Student: The target is a peptidase M23 domain-containing protein from Gammaproteobacteria, with this sequence: MGQRCWVWPANGKVILPYSTAEGGNKGIDIAGARGTPVYAAGAGKVVYVGNQLRGYGNLIMIKHNEDYITAYAHNDTMLVNNGQSVKAGQKIATMGSTDAASVRLHFQIRYRATAIDPLRYLPPQGSKPKC

The starting design is a minibinder of 94 residues: DNIERFSIRAKAKNVQMLPFEDKDGNPILMFIFDLKDGDDLIIIIDKDRKRVIMQLQKGDGTIISRNFELFSFEVTVDDDGDVSLRLLIRLLNQ

Backbone model:
């Protein structure tokens, strides 16, 4: 279920890759214009919508199954509520710069709480997801 | 004086315990409790800063958030996966 059907959460260039170094990025950052659509990377249930985690700005978290959660940070407008079910590719937010130096999406995939490199799991940019 | 005990217990299917961190790398422990009637209670524990945030998200979209000083917390998970969270807290600023 789920892990092989990830879709890109936004169109744009990856400007900061995942790193396991101390202080390194726990996901990827994708550049775009303010207002660029942000999409759910997979089907699931929204488990957090808020801005209470320092440094993430407007943050959405989606639980896909017992193993996987995705996070979507720095949003301008959030279009979903906690408890809402979403489909893969559903627009959930617009890209912003909340708690960020420039307009971007910060995107994480967490496997059993551990951040993993999204580029290893997302399809090549511009290709159809293999489900 | 205004130190209060708060406790909540939930069946495994109604709670998510999410270890996380803020952007500076400080550890955060998040609990998301599915309450009846579509409400959710989100509890965010920052042990290093001795803070708890409780956010009640009502089914109608209303959000109520309160900040607390944290004195202690205890998490227990039983054999069925049911979670009990106990907090010793004090409401901050209002």
């Amino acid at each position: 279920m789920g892990q092989r059907c990830w879709v890109w959460p936004a169109n744009g260039k990856v400007i900061l890759p995942y790193s396991t170094a101390e202080g390194g990025n726990k996901g990827i950052d994708i550049a775009g214009a303010r207002g660029t659509p942000v999409y759910a990377a997979g089907a699931g249930k929204v488990v957090y919508v808020g801005n209470q985690l320092r440094g993430y700005g407007n943050l959405i978290m989606i639980k896909h199954n017992e193993d996987y959660i995705t996070a979507y940070a720095h949003n301008d407008t959030m279009l979903v509520n906690n408890g809402q079910s979403v489909k893969a590719g559903q627009k959930i937010a617009t890209m912003g710069s909340t708690d960020a130096a420039s307009v971007r999406l910060h995107f994480q995939i967490r496997y059993r709480a551990t951040a993993i490199d999204p580029l290893r799991y997302l399809p090549p940019q511009g290709s159809k997801p293999k489900c | 004086d205004n130190i209060e005990r708060f406790s909540i217990r939930a069946k495994a299917k109604n709670v998510q315990m999410l270890p996380f961190e803020d952007k500076d790398g400080n550890p955060i422990l998040m609990f998301i409790f599915d309450l009846k009637d579509g409400d959710d209670l989100i509890i965010i524990i920052d042990k290093d800063r001795k803070r708890v945030i409780m956010q009640l998200q009502k089914g109608d979209g209303t959000i109520i958030s309160r900040n607390f000083e944290l004195f202690s917390f205890e998490v227990t998970v039983d054999d069925d996966g049911d979670v009990s969270l106990r907090l010793l807290i004090r409401l901050l600023n209002q």

How does it sit on the target?

Tutor: Every structure and every effect on binding described here is predicted by computation, not measured. The binder lays its strands across the target. On strand 2, its F20 rests against target L53, Y56, M61, Q108 and R110, while its E21 forms a salt bridge with target R110. Binder M30, I32, I42 and I44 cover the area around target V47 and Y48, and binder Q57 lies against target N82.

Student: What does the first step, F20Y, do?

Tutor: Predicted affinity is far lower. The tyrosine keeps most of the ring's contacts and hydrogen-bonds to target Q108, so the contacts alone don't explain the loss. Perhaps burying a hydroxyl in this largely nonpolar patch costs more than the bond repays.

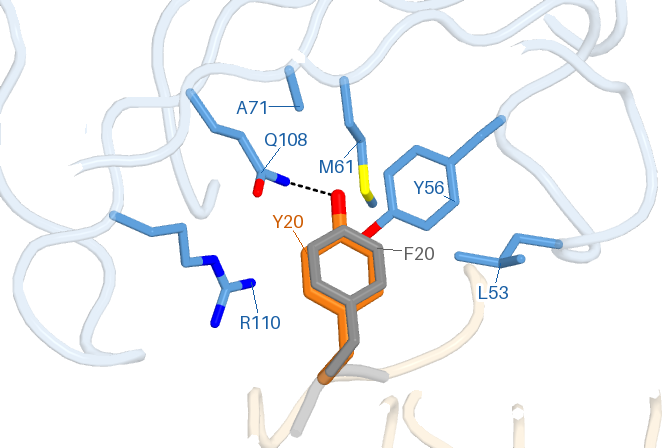
F20Y, with the old side chain in gray, the new one in orange, and target L53, Y56, M61, Q108 and R110 in blue. In every panel, a dashed line is a polar contact in that particular model; the text follows the consensus of the predictions, so the two can differ.

Student: And F20G?

Tutor: It is computed to be strongly unfavorable. Glycine only grazes target Y56, the binder shifts, and its E21 and K23 lose their bonds to target Y56, R110 and R54. The ring seems to hold this stretch in place. The starting design remains the parent sequence, the one each step builds on.

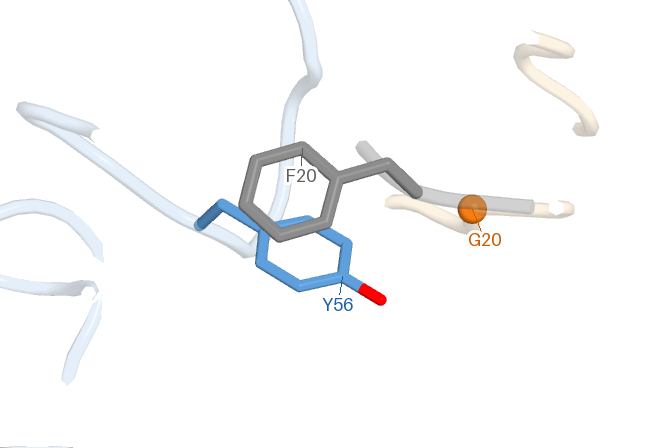
F20G near target Y56, with the old binder laid onto the new pose.

Student: What about P19E/Q57L?

Tutor: Predicted affinity is higher, and both edits enter the parent sequence. Binder P19 lay against target A113, whereas E19 makes a backbone hydrogen bond to target R110. Binder L57 keeps the contact with target N82 and adds target V47, although binder E21 loses its bonds. Proline generally suits strands poorly, and leucine suits a valine neighbor, so either edit could be responsible.

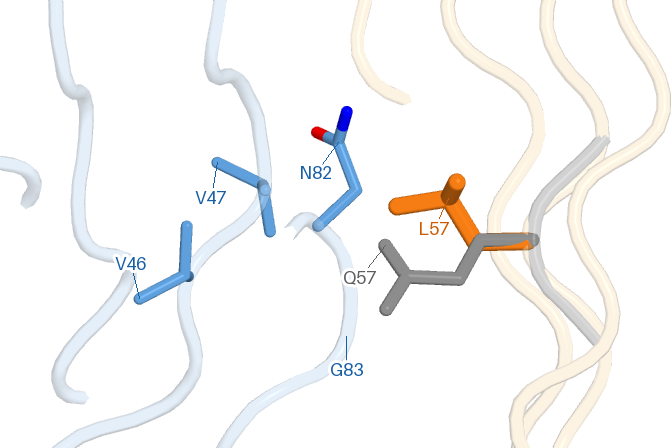
Q57L beside target V47 and N82, with the old binder laid onto the new pose.

Student: How does I28R/I42V compare with that parent sequence?

Tutor: The pair is computed to be unfavorable. Binder R28 still touches target L53, but brings a positive charge close to target R54, and binder I44 loses its contact with that leucine. Position 42 only brushes target V47 either way. Repulsion is a plausible cause, though the edits aren't separated.

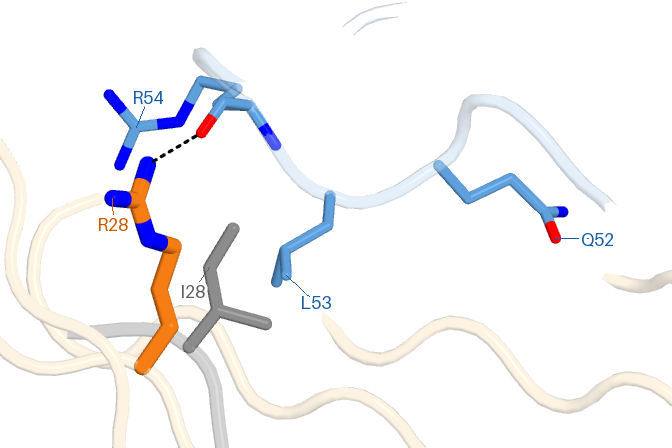
I28R with target Q52, L53 and R54.

Student: What happens with M17L?

Tutor: Predicted affinity is about the same, so the binder keeps M17. Both side chains scarcely reach target A113, which suggests little is at stake in this swap.

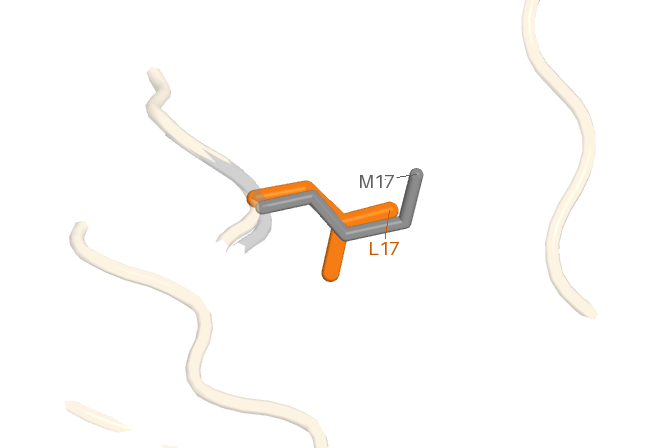
M17L, with no target residue near enough to be drawn.

Student: And D34F?

Tutor: That edit is computed to be neutral and isn't kept. A salt bridge with target K63 gives way to a ring lying against the same lysine, and binder D24 loses a salt bridge with target R54. Lysine has a long hydrocarbon stem, so the new packing may offset the lost charge pairing.

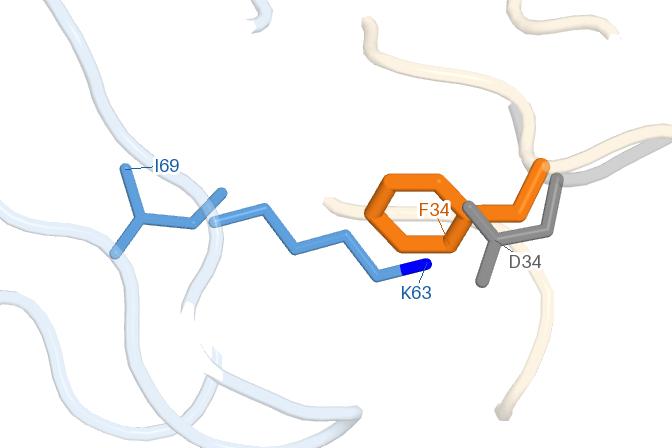
D34F beside target K63 and I69.

Student: What does I63T do on the binder's strand 6?

Tutor: It is computed to be favorable and joins the parent sequence. Isoleucine pressed against target N82, while threonine hardly meets it in this model. A smaller, polar side chain may be easier to accommodate beside an asparagine, but no new contact accounts for the gain.

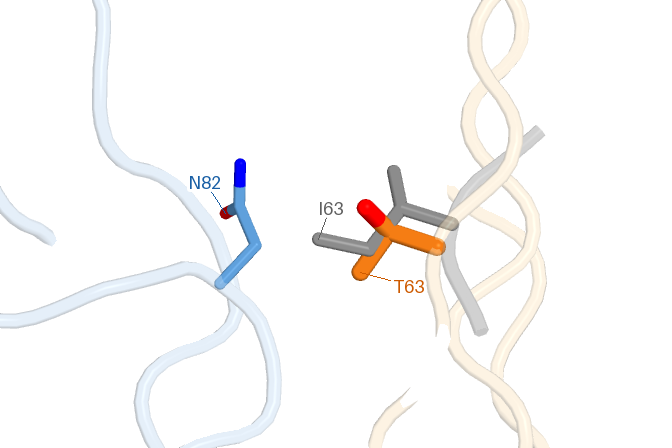
I63T next to target N82.

Student: How about D22L/N67S?

Tutor: Predicted affinity is higher, and both edits are carried forward. Binder position 22 trades a salt bridge with target R54 for packing against target Q52, and position 67 gives up its hydrogen bond to that glutamine. Binder E21 now pairs backbone to backbone with target R54, and binder K13 reaches target E66, while some contacts with target R110 go. Strand 2 may be settling into a better arrangement, though this step alone can't credit either edit.

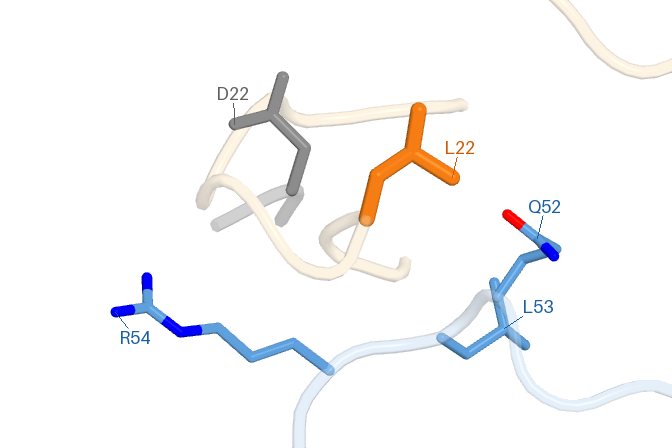
D22L with target Q52, L53 and R54, the old binder laid onto the new pose.

Student: What comes of F20G/L57Q?

Tutor: Predicted affinity is far lower. In the parent sequence, F20 sits against target L53, Y56 and M61, and L57 against target K45, V47 and G83. The variant cannot be placed reliably, so there are no new contacts to interpret. F20G was already very damaging alone, and the share due to L57Q is unknown.

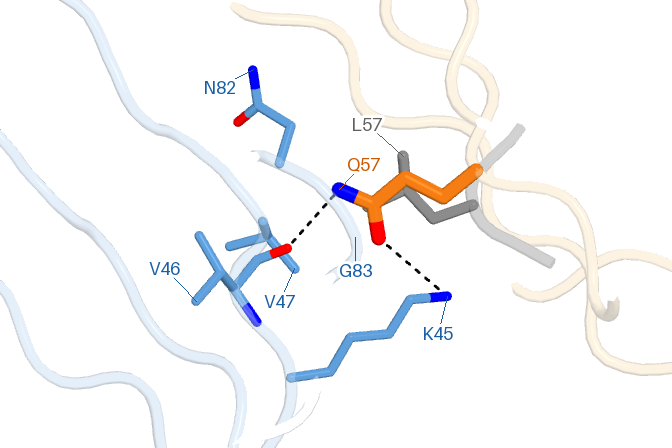
L57Q with target K45, V47, N82 and G83.

Student: And L18M/I42S?

Tutor: There is little change in predicted affinity, and the parent sequence stays. Binder M18 keeps leucine's contacts with target R110 and A113 and also reaches target M61, while binder S42 loses isoleucine's contact with target V47. A gain and a loss may cancel, or both may be small.

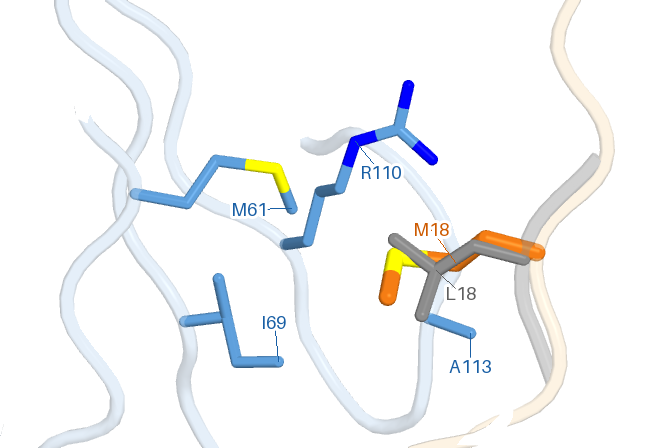
L18M among target M61, I69, R110 and A113.

Student: What does Q16F/L22T give?

Tutor: It is computed to be roughly neutral, so neither edit is kept. Binder Q16 touched target I69 and R112 and hydrogen-bonded to the backbone of target A113. Phenylalanine loses that bond but spreads onto target K63, E66, D67 and Y68. Meanwhile binder T22 loses the packing on target Q52, and binder E21 loses its bonds to target R54. The wider contact at one end of the strand may balance losses at the other.

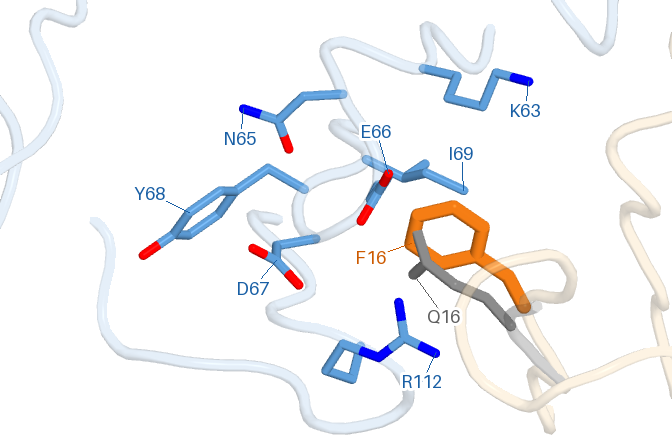
Q16F with target K63, E66, D67, Y68, I69 and R112.

Student: And Q16W/D39W?

Tutor: Here predicted affinity is lower. Binder W16 lies across target D67, Y68, I69, R112 and A113, without glutamine's hydrogen bond. Binder D39 only skimmed target K45, and W39 finds no lasting partner. Along strand 2, binder L18 leaves target R110 and the backbone bonds change. The bulk at 16 may disturb the strand, or an unpartnered tryptophan at 39 may be costly.

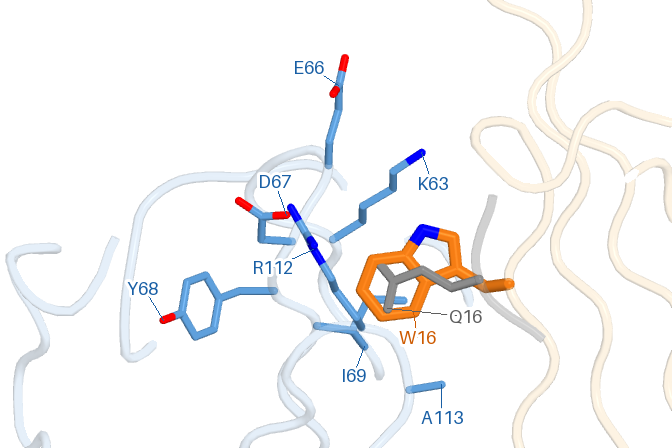
Q16W with target D67, Y68, I69, R112 and A113.

Student: How does K13M/F20V fare?

Tutor: This step is computed to be unfavorable. Binder V20 still meets target L53 and Y56 but falls short of target M61, and binder M13 all but loses lysine's contact with target E66. An underfilled patch would agree with the glycine result at position 20, although K13M may contribute too.

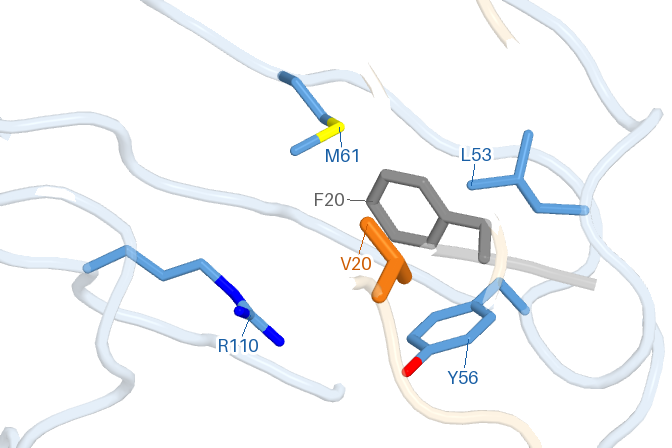
F20V with target L53, Y56, M61 and R110.

Student: What about L57D?

Tutor: Predicted affinity is lower. The backbone hydrogen bond to target K45 and the contact with target G83 survive, but leucine's packing against target K45 and V47 is gone. New contacts from binder D40 and Q55 don't make up for it. Since this is a lone edit, it suggests that nonpolar packing matters at 57.

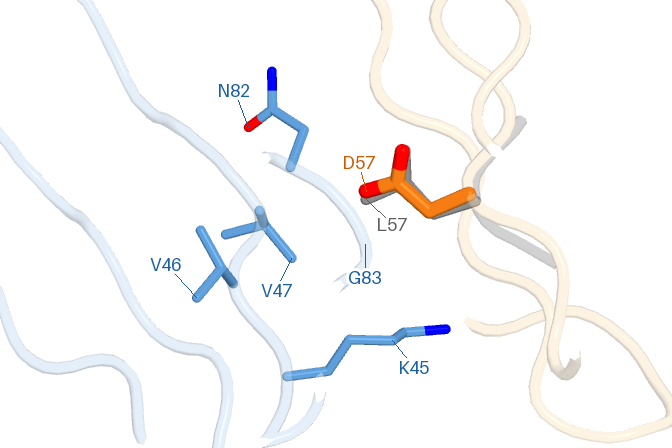
L57D beside target K45, V47, N82 and G83.

Student: And L22D?

Tutor: Restoring the aspartate is computed to be unfavorable. It regains the salt bridge with target R54 in place of packing on target Q52, but binder E21 loses both its backbone bond and its salt bridge to that arginine. The neighboring acids may compete for it. With binder S67 unchanged, this step shows that the predictions prefer leucine to aspartate at 22.

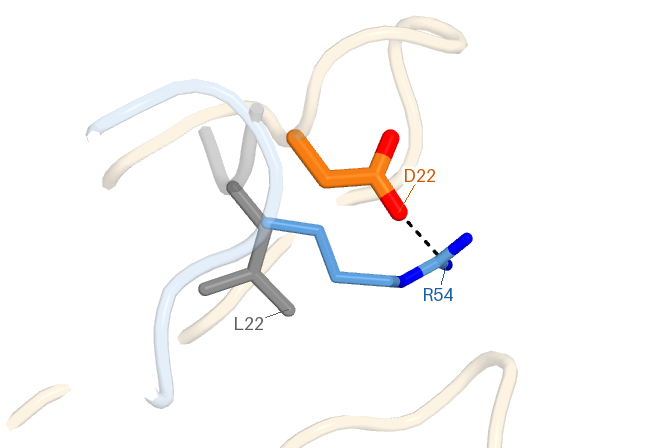
L22D beside target R54, with the old binder laid onto the new pose.

Student: What does L57E/T63I do?

Tutor: It leaves predicted affinity lower. Binder E57 keeps the backbone bond to target K45, touches target N82 and hydrogen-bonds to the backbone of target G83, but loses the packing on target K45 and V47. In the current parent sequence, T63 hydrogen-bonds to the backbone of target N82, whereas isoleucine can only rest against that residue. Given the lone edits at 57 and 63, both changes may hurt.

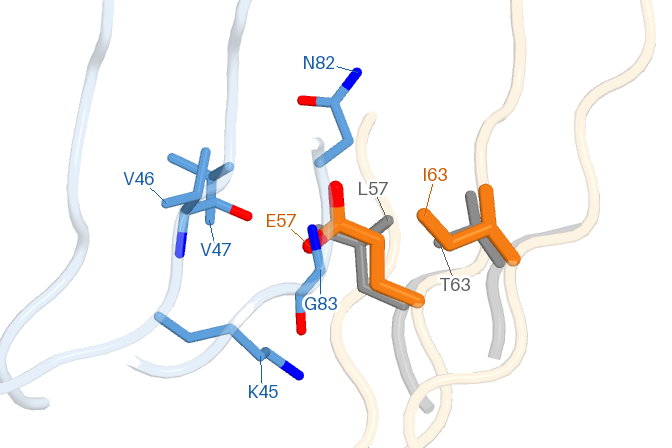
L57E/T63I with target K45, V47, N82 and G83.

Student: Which design comes out best overall?

Tutor: The one carrying P19E/D22L/Q57L/I63T/N67S. Its predicted affinity is far higher than the starting design's, and its interface is modelled with confidence. Its sequence is: DNIERFSIRAKAKNVQMLEFELKDGNPILMFIFDLKDGDDLIIIIDKDRKRVIMQLLKGDGTTISRSFELFSFEVTVDDDGDVSLRLLIRLLNQ

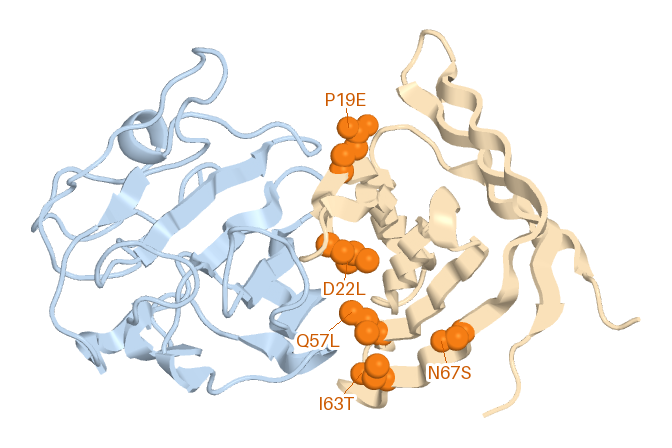
The whole final complex, with the target in pale blue, the binder in pale orange, and the side chains that differ from the start as orange spheres.

Student: So what does this target want from a binder?

Tutor: Above all, the predictions favor phenylalanine at binder position 20, against target L53, Y56 and M61. They also favor leucine at 57, against target K45 and V47, and a small polar threonine at 63, beside target N82. At 22 they favor leucine against target Q52, with binder E21 and K23 bonding to the backbone of that target loop.

Around these, binder M30 covers target Y48 and M61, binder D34 pairs with target K63, and binder D40 with target K45 and K63, though no step shows these contacts to be essential. Binder positions 16, 17, 18, 34 and 42 appear to tolerate some substitutions.

The predictions argue against shrinking the side chain at 20 or adding a hydroxyl to it, against acids at 22 or 57, and against isoleucine at 63. Less certainly, because the edits came in pairs, they disfavor a positive charge at 28 near target R54 and tryptophans at 16 and 39. On this surface, an added hydrogen bond or salt bridge is not expected to pay if it displaces well-fitted nonpolar packing.